Designing a minibinder against a DUF4258 protein

The target is a DUF4258 domain-containing protein from Erysipelotrichales, and the sequence used here may be just one domain of it.

Target sequence: MDLTSKVKEIRKFAKFGLVQFSKHCHERGLERGLSQLMILDMLTDNNNTIAQYKEHYKGANHPSYVILAKCHQNKKYYHIVIYEEVSALGGRKFSVSTVYQPSQNYFSHNGRYLKKKKDRLTTAHH

Starting binder, a minibinder of 93 residues: SEELRRMIRELKAIRDEIFDLMDRYFEIEDAAAASGSSSASTKAELARLFAEIKRLIRKYQRLYRRFKRKVEASGGGSLAEEAESLSFGFISN

Computed backbone of the complex, before any changes:
């Protein structure tokens, strides 16, 4: 799968508001100072990348993507977790599950690259 | 029922038109970005396409809500699964 073309697809859907948000995600975003419109705006950025991809989430046909995006209002980087629901009839629906600032323990380059497991273990041992 | 099958055909037709117009919108936007300029006529065409796409999305939402109510009134079943496959993700406010 070409993740670059998936990032472009998500940007296109976000441009026209074709992205769902759960009530839980909306409430958590407000606690962090992020409205749904701010999250949609972040998803439309041409510089977005996918930091992680999973083909089968929780045994369902729900591909999930961790989008690295920058909020232009506060200049911070965020991980935006999006699930893709693909129906038997070929319908597609993107849903934002959660939004958070990237873990510096697990990700390098402002959340772009997942660190190798041995690079993360240096924080656990003495 | 024939009414429900007609609504499914209409929903699919509107969905296909939305995607066709979105492709056109981004084709124009990408060409303007590649040339490094965007004329007033290009900006006007993008604005027209954006408004038409949003109008069709609202039309789809209204028809989908009506379709879903009719599926529920007829007892659901396998049509409920088809109704879910036709849902779009939408932002409200």
């Amino acid at each position: 799968m070409d993740l670059t073309s998936k990032v472009k697809e998500i940007r296109k859907f976000a441009k026209f508001g074709l992205v769902q948000f759960s009530k839980h995600c909306h409430e958590r975003g407000l606690e962090r100072g992020l409205s749904q419109l701010m999250i949609l705006d972040m998803l439309t950025d041409n510089n977005n990348t996918i930091a992680q991809y999973k083909e089968h989430y929780k045994g369902a046909n729900h591909p999930s993507y961790v989008i690295l995006a920058k909020c232009h209002q506060n200049k911070k980087y965020y991980h935006i977790v999006i699930y893709e629901e693909v129906s038997a009839l070929g319908g597609r629906k993107f849903s934002v599950s959660t939004v958070y600032q990237p873990s510096q323990n697990y990700f390098s380059h402002n959340g772009r690259y997942l660190k190798k497991k041995k690079d993360r273990l240096t924080t656990a041992h003495h | 029922s024939e009414e429900l099958r007609r609504m499914i055909r209409e929903l699919k037709a509107i969905r296909d038109e939305i995607f066709d117009l979105m492709d056109r919108y981004f084709e124009i936007e990408d060409a303007a970005a590649a040339s490094g300029s965007s004329s007033a006529s290009t900006k006007a065409e993008l604005a027209r396409l954006f408004a038409e796409i949003k109008r069709l999305i609202r039309k789809y939402q209204r028809l989908y809500r009506r379709f879903k109510r009719k599926v529920e009134a007829s007892g659901g079943g396998s049509l409920a699964e088809e109704a879910e496959s036709l849902s779009f993700g939408f932002i409200s406010n």

The site centres on a target helix bearing Lys12, Phe13, Lys15 and Phe16, and on the loop after it, with Leu18. Nearby, the target's Leu89 sits in a turn between strands. The binder's first two helices meet the target helix, while its third helix and tail reach the loops. All structures and binding effects here are computed, not measured, and could be mistaken. Each design adds binder mutations to the baseline, the best design so far, and is compared with it.

1. Would Y25Q/K54Y/I91L bind the target less well than the baseline? Yes, it is predicted to bind less well. In the binder's first helix, Gln25 gives up tyrosine's packing on target Lys15 and Phe16 for a hydrogen bond to Lys12. In the second, Tyr54 loses lysine's hydrogen bond to the target's Phe16 backbone. In the tail, Leu91 drops isoleucine's backbone bond to target Gly17 and its packing on Phe21, Gln36 and Leu40. A new salt bridge from binder Asp23 to target Arg92 apparently cannot compensate.

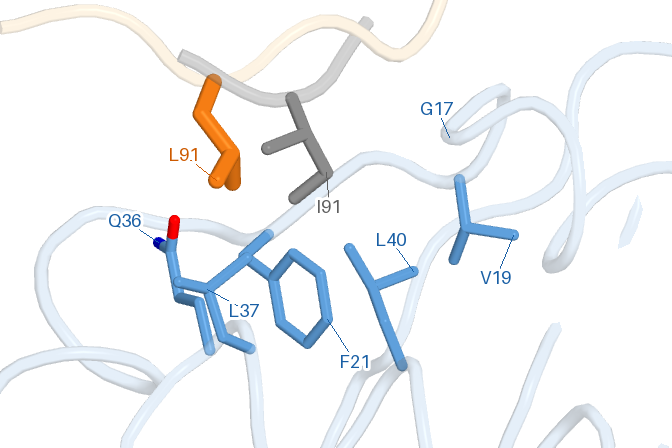
I91L near target Gly17, Phe21, Gln36 and Leu40, with the old side chain gray, the new one orange and the target blue. In every panel, a dashed line is a polar contact in that particular model; the discussion ignores those that don't recur across predictions.

2. Should we worry that D23L/F50M/I91V might wreck binding? Yes, binding is predicted to worsen sharply. The binder's Met50, in the second helix, still covers target Lys15 and Phe16, and Leu23 gives up only a faint contact. But the shorter Val91 merely grazes target Phe21 and Gln36, and binder Glu84 loses its salt bridge to target Lys93. A loosened tail may be part of the cost.

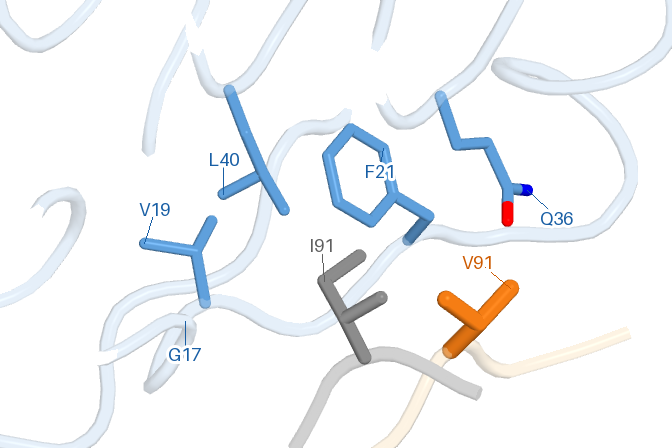
I91V beside target Gly17, Phe21, Gln36 and Leu40.

3. Weaker or stronger: the binder with E29K/I57T/E82S? Much weaker in the prediction, which finds no reliable placement. The binder's Glu29 pairs with target Lys15 in the baseline, so lysine there plausibly turns attraction into repulsion. The other mutations shrink side chains that rest on the target's Leu18 and Leu89.

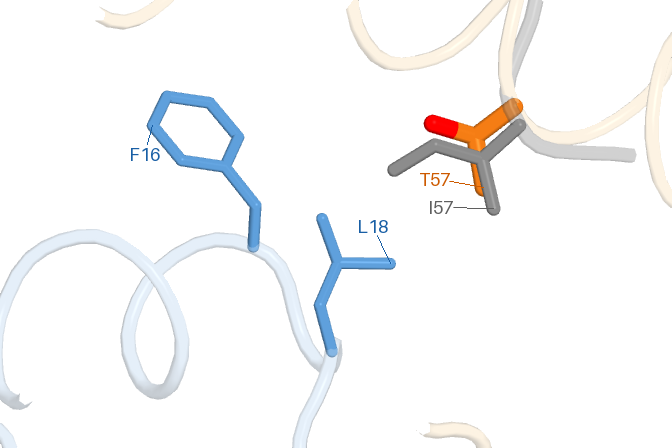
I57T with target Phe16 and Leu18.

4. Would F26M/F88K/G89P bind less well than the baseline? No, it is predicted to bind better, and it becomes the new baseline. The binder shifts. Its flexible Met26 lies along target Arg11 and Lys12, where phenylalanine covered Lys12, Lys15 and Phe16, and its Asp23 gains a salt bridge to Lys12. In the third helix, Lys88 leaves target Leu18 for Ser87 and Lys93. Proline has no backbone NH to donate, and the backbone bond from position 89 to target Val19 disappears, as does binder Ile91's to Gly17. Better charge pairing may outweigh these losses, though no single mutation can take the credit.

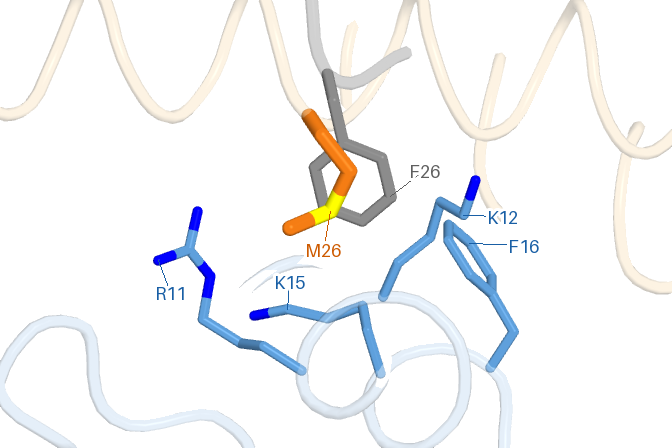
F26M against target Arg11, Lys12, Lys15 and Phe16.

5. Is there reason to fear that R15W/E29D/D30F spoils binding? Yes, the predicted loss is large. The pose moves, and the binder's Trp15, in the first helix, packs broadly on target Phe13, Leu18 and the stretch from Gly90 to Arg92. Yet the shorter Asp29 no longer reaches target Lys15, and Phe30 abandons a salt bridge to target Arg11. Added hydrophobic contact seems a poor trade for those charge pairs.

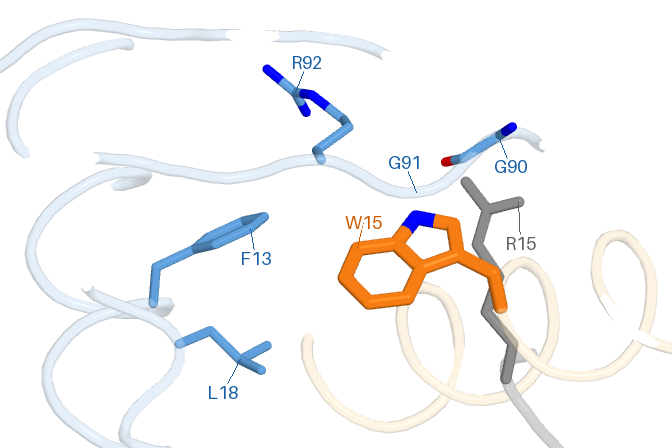
R15W among target Phe13, Leu18, Gly90, Gly91 and Arg92.

6. Weaker or stronger with F50Y/I57Q/G76A/K88A? Neither: predicted binding is about the same, so the baseline stays. The binder's Tyr50 keeps an aromatic ring on target Phe16. Gln57 only brushes target Leu18, but Pro89 now packs there, perhaps making up for it. Ala88 moves from target Ser87 and Lys93 to Gly91 and Arg92, and loop position 76 remains out of contact.

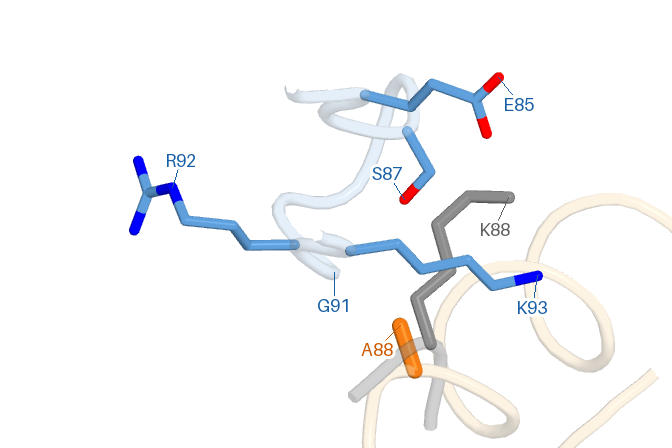
K88A near target Ser87, Gly91, Arg92 and Lys93.

7. Does F50M/K54L/F90W bind less well than the baseline? Yes, far less well, by prediction. The binder's Met50 and Trp90 keep their target partners, Phe16 and Leu18. Leu54, however, has no side-chain donor for the target's Phe16 backbone, and binder Ser85 and Lys88 both lose hold of target Ser87. The missing polar anchors are a plausible cause.

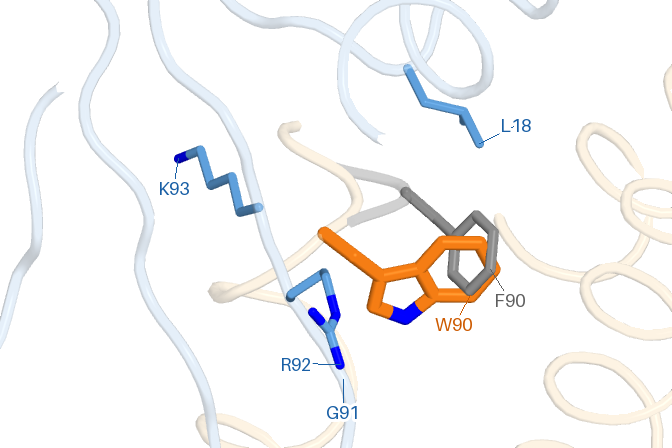
F90W by target Leu18 and Arg92, with the old binder laid onto the new pose.

8. Might M26L/I91L/S92A/N93Y harm binding? Yes, binding is expected to weaken. The binder's branched Leu26 keeps target Lys12 but loses Arg11, which may suit methionine's longer reach. In the tail, Leu91 makes no lasting contact, Ala92 packs on target Gln20, and Tyr93 swaps asparagine's hydrogen bond to target Lys93 for one to the Gly17 backbone. Binder Ile57 also slips off target Leu18.

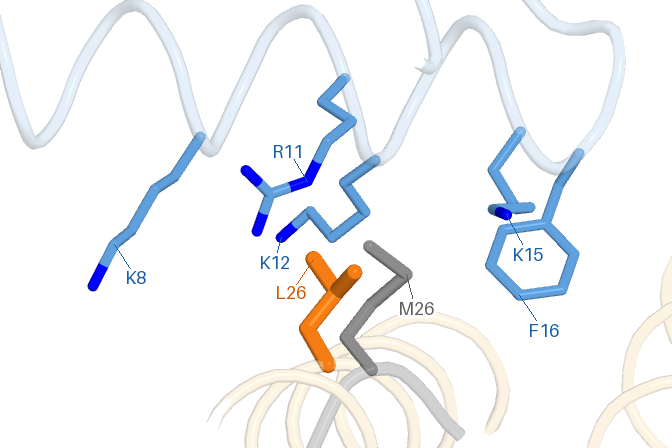
M26L beside target Arg11, Lys12 and Lys15.

9. Which way does D23R/D30A/K54F/S85Y go, weaker or stronger? Much weaker in the model, with no dependable pose. The mutations remove the binder's acidic partners for target Lys12 and Arg11 and its donor to the Phe16 backbone. A bulky tyrosine also replaces binder Ser85, which hydrogen-bonds to target Ser87 and the Leu89 backbone. Any of these could matter.

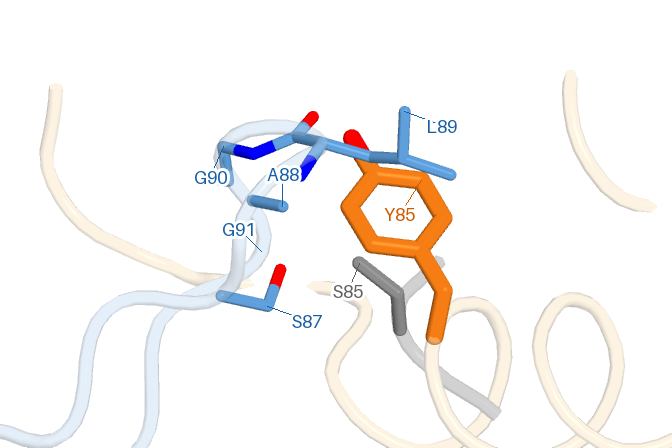
S85Y near target Ser87 and Leu89, with the variant laid onto the earlier design's pose.

10. Would F19N/Y25P/I57L/I91V bind less well than the baseline? Yes, it is predicted to bind far less well, and its position is uncertain. The binder's first helix loses the rings that cover target Phe13, Lys15 and Phe16, and proline may also kink that helix. Leu57, facing target Leu18, and Val91 in the tail look milder, but their effects cannot be separated out.

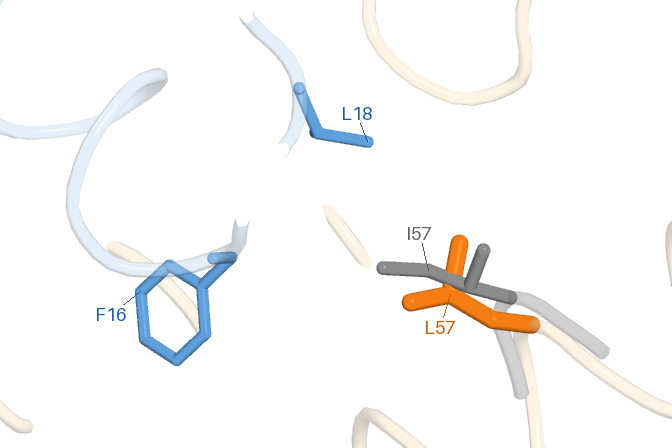
I57L by target Phe16 and Leu18, with the variant laid onto the earlier design's pose.

11. Should R15L/D30E/F50Y/P89L make us nervous about binding? Yes, the prediction is for weaker binding. The binder's Glu30 keeps the charge of aspartate yet only skims target Lys8 and Arg11, so the salt bridge seems to depend on geometry too. Leu15 still grazes target Gly91, Tyr50 holds Phe16, and Leu89 packs on Arg92, while binder Ser85 and Lys88 let go of target Ser87.

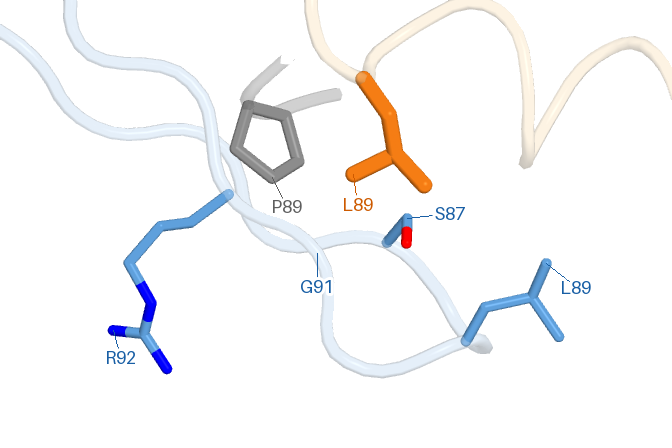
P89L near target Gly91 and Arg92, with the old binder laid onto the new pose.

12. Is the binder weaker or stronger with M22A/K88E/F90Y? Neither, as predicted binding hardly changes, and the baseline stands. In a shifted pose, the binder's small Ala22 still touches target Lys12 and Phe16, and binder Phe19 picks up the Leu18 contact that methionine had. Glu88's backbone bonds to target Gln20, while Tyr90 leaves Leu18 to pack on Phe21 and hydrogen-bond to Gln36. Gains and losses appear to balance.

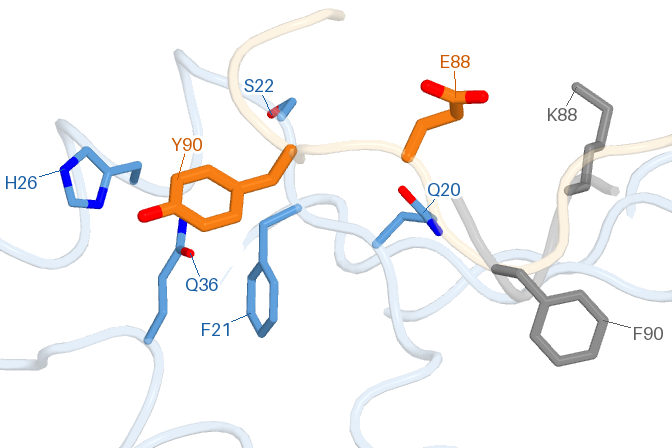
F90Y and K88E near target Gln20, Phe21 and Gln36, with the old binder laid onto the new pose.

13. Will I57L/F90Y/I91L bind less well than the baseline? Yes, less well in the model. This time the binder's Tyr90 finds no lasting partner, and Leu57 scarcely reaches the target, so both give up packing on target Leu18. Leu91 stays marginal, near target Gln20. The same tyrosine can evidently behave differently with different neighbours.

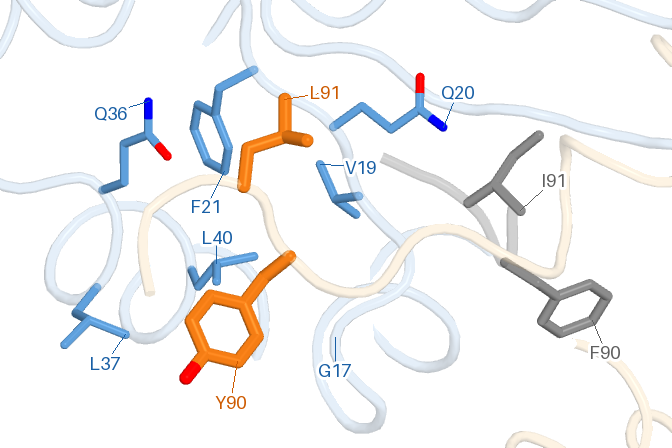
F90Y and I91L near target Gln20, Phe21 and Gln36, with the old binder laid onto the new pose.

14. Could M22R/D30S/F50D wreck binding? Yes, the predicted drop is steep, and no convincing complex forms. Charges replace binder Met22 and Phe50, which both pack on target Phe16, and burying a charge against a nonpolar ring is generally costly. Ser30 also removes the acid that pairs with target Arg11.

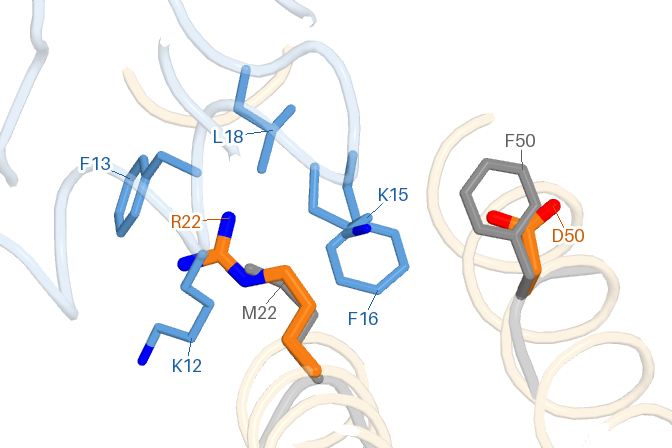
M22R and F50D around target Lys12, Phe16 and Leu18, with the variant laid onto the earlier design's pose.

15. Weaker or stronger: R15A/M22L/D23N/D30E? Far weaker by prediction, again without a trustworthy pose. The binder's Arg15 has little contact to lose, and Leu22 keeps a hydrophobic side chain where methionine met target Phe16 and Leu18. But Asn23 cannot form a salt bridge with target Lys12, and Glu30 paired poorly with Arg11 in design 11. Conservative-looking mutations may add up.

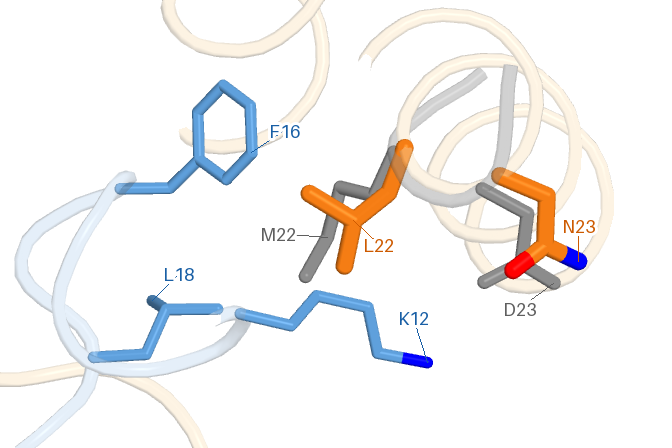
M22L and D23N by target Lys12, Phe16 and Leu18, with the variant laid onto the earlier design's pose.

16. Would I53L/E82G/S92Y/N93H bind less well than the baseline? Yes, much less well, the model says. The binder's Leu53 stays on target Phe16, but Gly82 has no side chain to rest on target Leu89, and Tyr92 and His93 lose touch with target Lys93. The pose shifts, separating binder Lys54 from the Phe16 backbone and binder Ser85 from target Ser87. Glycine may also loosen the third helix.

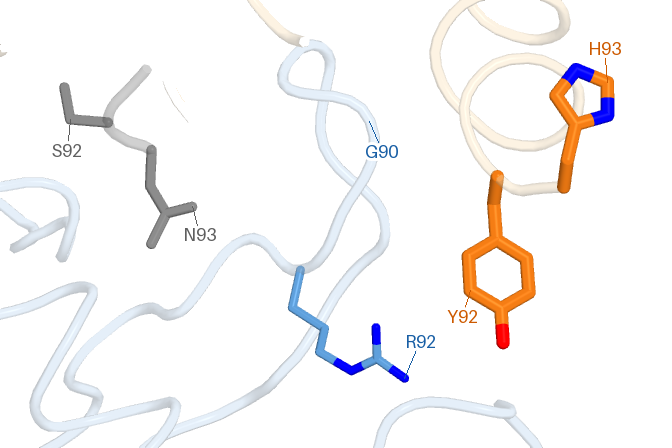
N93H and S92Y with target Gly90 and Arg92, the old binder laid onto the new pose.

17. Need we worry about what M26S/E29F/K54R does to binding? Yes, it is predicted to worsen greatly, with no well-defined placement. The binder's Ser26 is probably too short to cover target Arg11 and Lys12, and Phe29 cannot form the salt bridge to Lys15. Arg54 could in principle still donate to the target's Phe16 backbone, but whether it does is unknown.

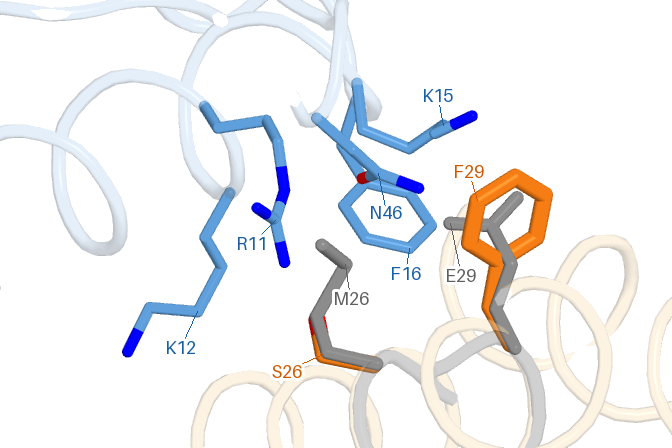
E29F and M26S near target Arg11, Lys12 and Lys15, with the variant laid onto the earlier design's pose.

18. Weaker or stronger with A33K/E52T/I53V/Y60F? Stronger in the prediction, and this becomes the baseline. The binder's Lys33, late in the first helix, packs on target Asn46, which alanine only brushed. Val53 keeps target Phe16, and binder Ser85 gains a hydrogen bond to the target's Gly91 backbone. Thr52 and Phe60 make no regular target contact, so any part they play is likely indirect. The credit belongs to the set.

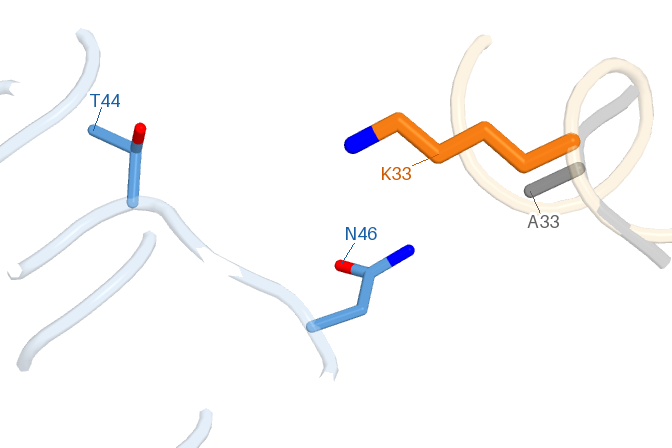
A33K beside target Thr44 and Asn46.

19. Would M22F/K33S/K54W/P89Q bind less well than the baseline? Yes, it is predicted to bind far less well. The binder's Phe22 keeps target Phe16 and Leu18 but loses Lys12, and Trp54 packs on the same hydrophobic pair instead of bonding to the backbone. Ser33 hardly reaches target Asn46, and Gln89 leaves target Phe13 for Gly91 and the Arg92 backbone. The pose shifts, perhaps because the added rings crowd the patch.

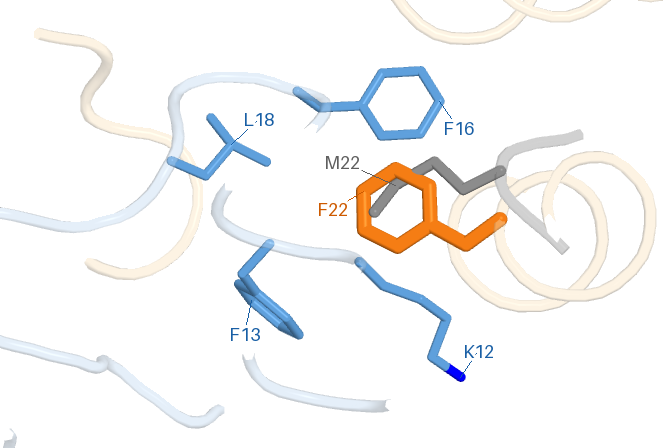
M22F among target Lys12, Phe13, Phe16 and Leu18.

The best overall is design 18, which carries F26M/A33K/E52T/I53V/Y60F/F88K/G89P. It is predicted to bind far better than the start, with a confidently modelled interface.

Final sequence: SEELRRMIRELKAIRDEIFDLMDRYMEIEDAAKASGSSSASTKAELARLFATVKRLIRKFQRLYRRFKRKVEASGGGSLAEEAESLSKPFISN

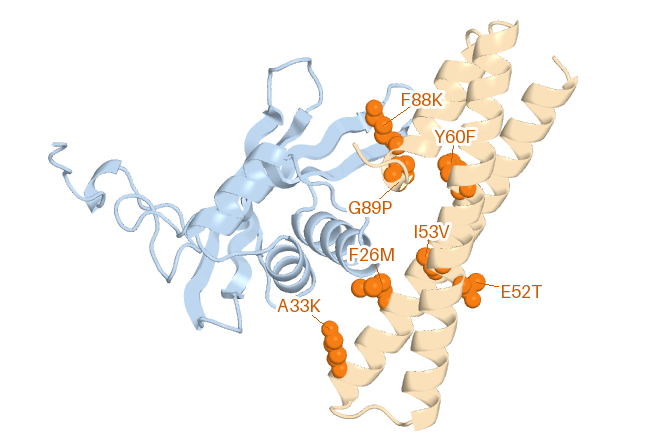
The final complex, with the target pale blue, the binder pale orange and side chains that differ from the start as orange spheres.

So what does this target want? The predictions favor nonpolar cover for its Phe13, Phe16 and Leu18, supplied by the binder's Phe19, Met22, Tyr25, Phe50, Val53, Ile57, Pro89 and Phe90. There is some latitude, since designs with Ala22, Tyr50 or Gln57 hold level, but the design that puts charges at 22 and 50 does badly.

Beside that patch, they favor acids facing the target's basic helix: binder Asp23 for Lys12, Glu29 for Lys15 and Asp30 for Arg11, with flexible Met26 lying along those side chains. They also favor binder Lys54 bonding to the target's Phe16 backbone. Every design that replaces one of these acids or Lys54 fares worse, though always with other mutations alongside.

At the edges, the predictions favor a small hydrogen-bonding Ser85 and a packing Glu82 at the target's Leu89 turn, and the best design adds Lys33 on target Asn46. Binder position 88 is more forgiving. What they discourage is changing the charge or length of the acids, putting proline in the middle of the first helix, and trading well-placed polar contacts for hydrophobic bulk.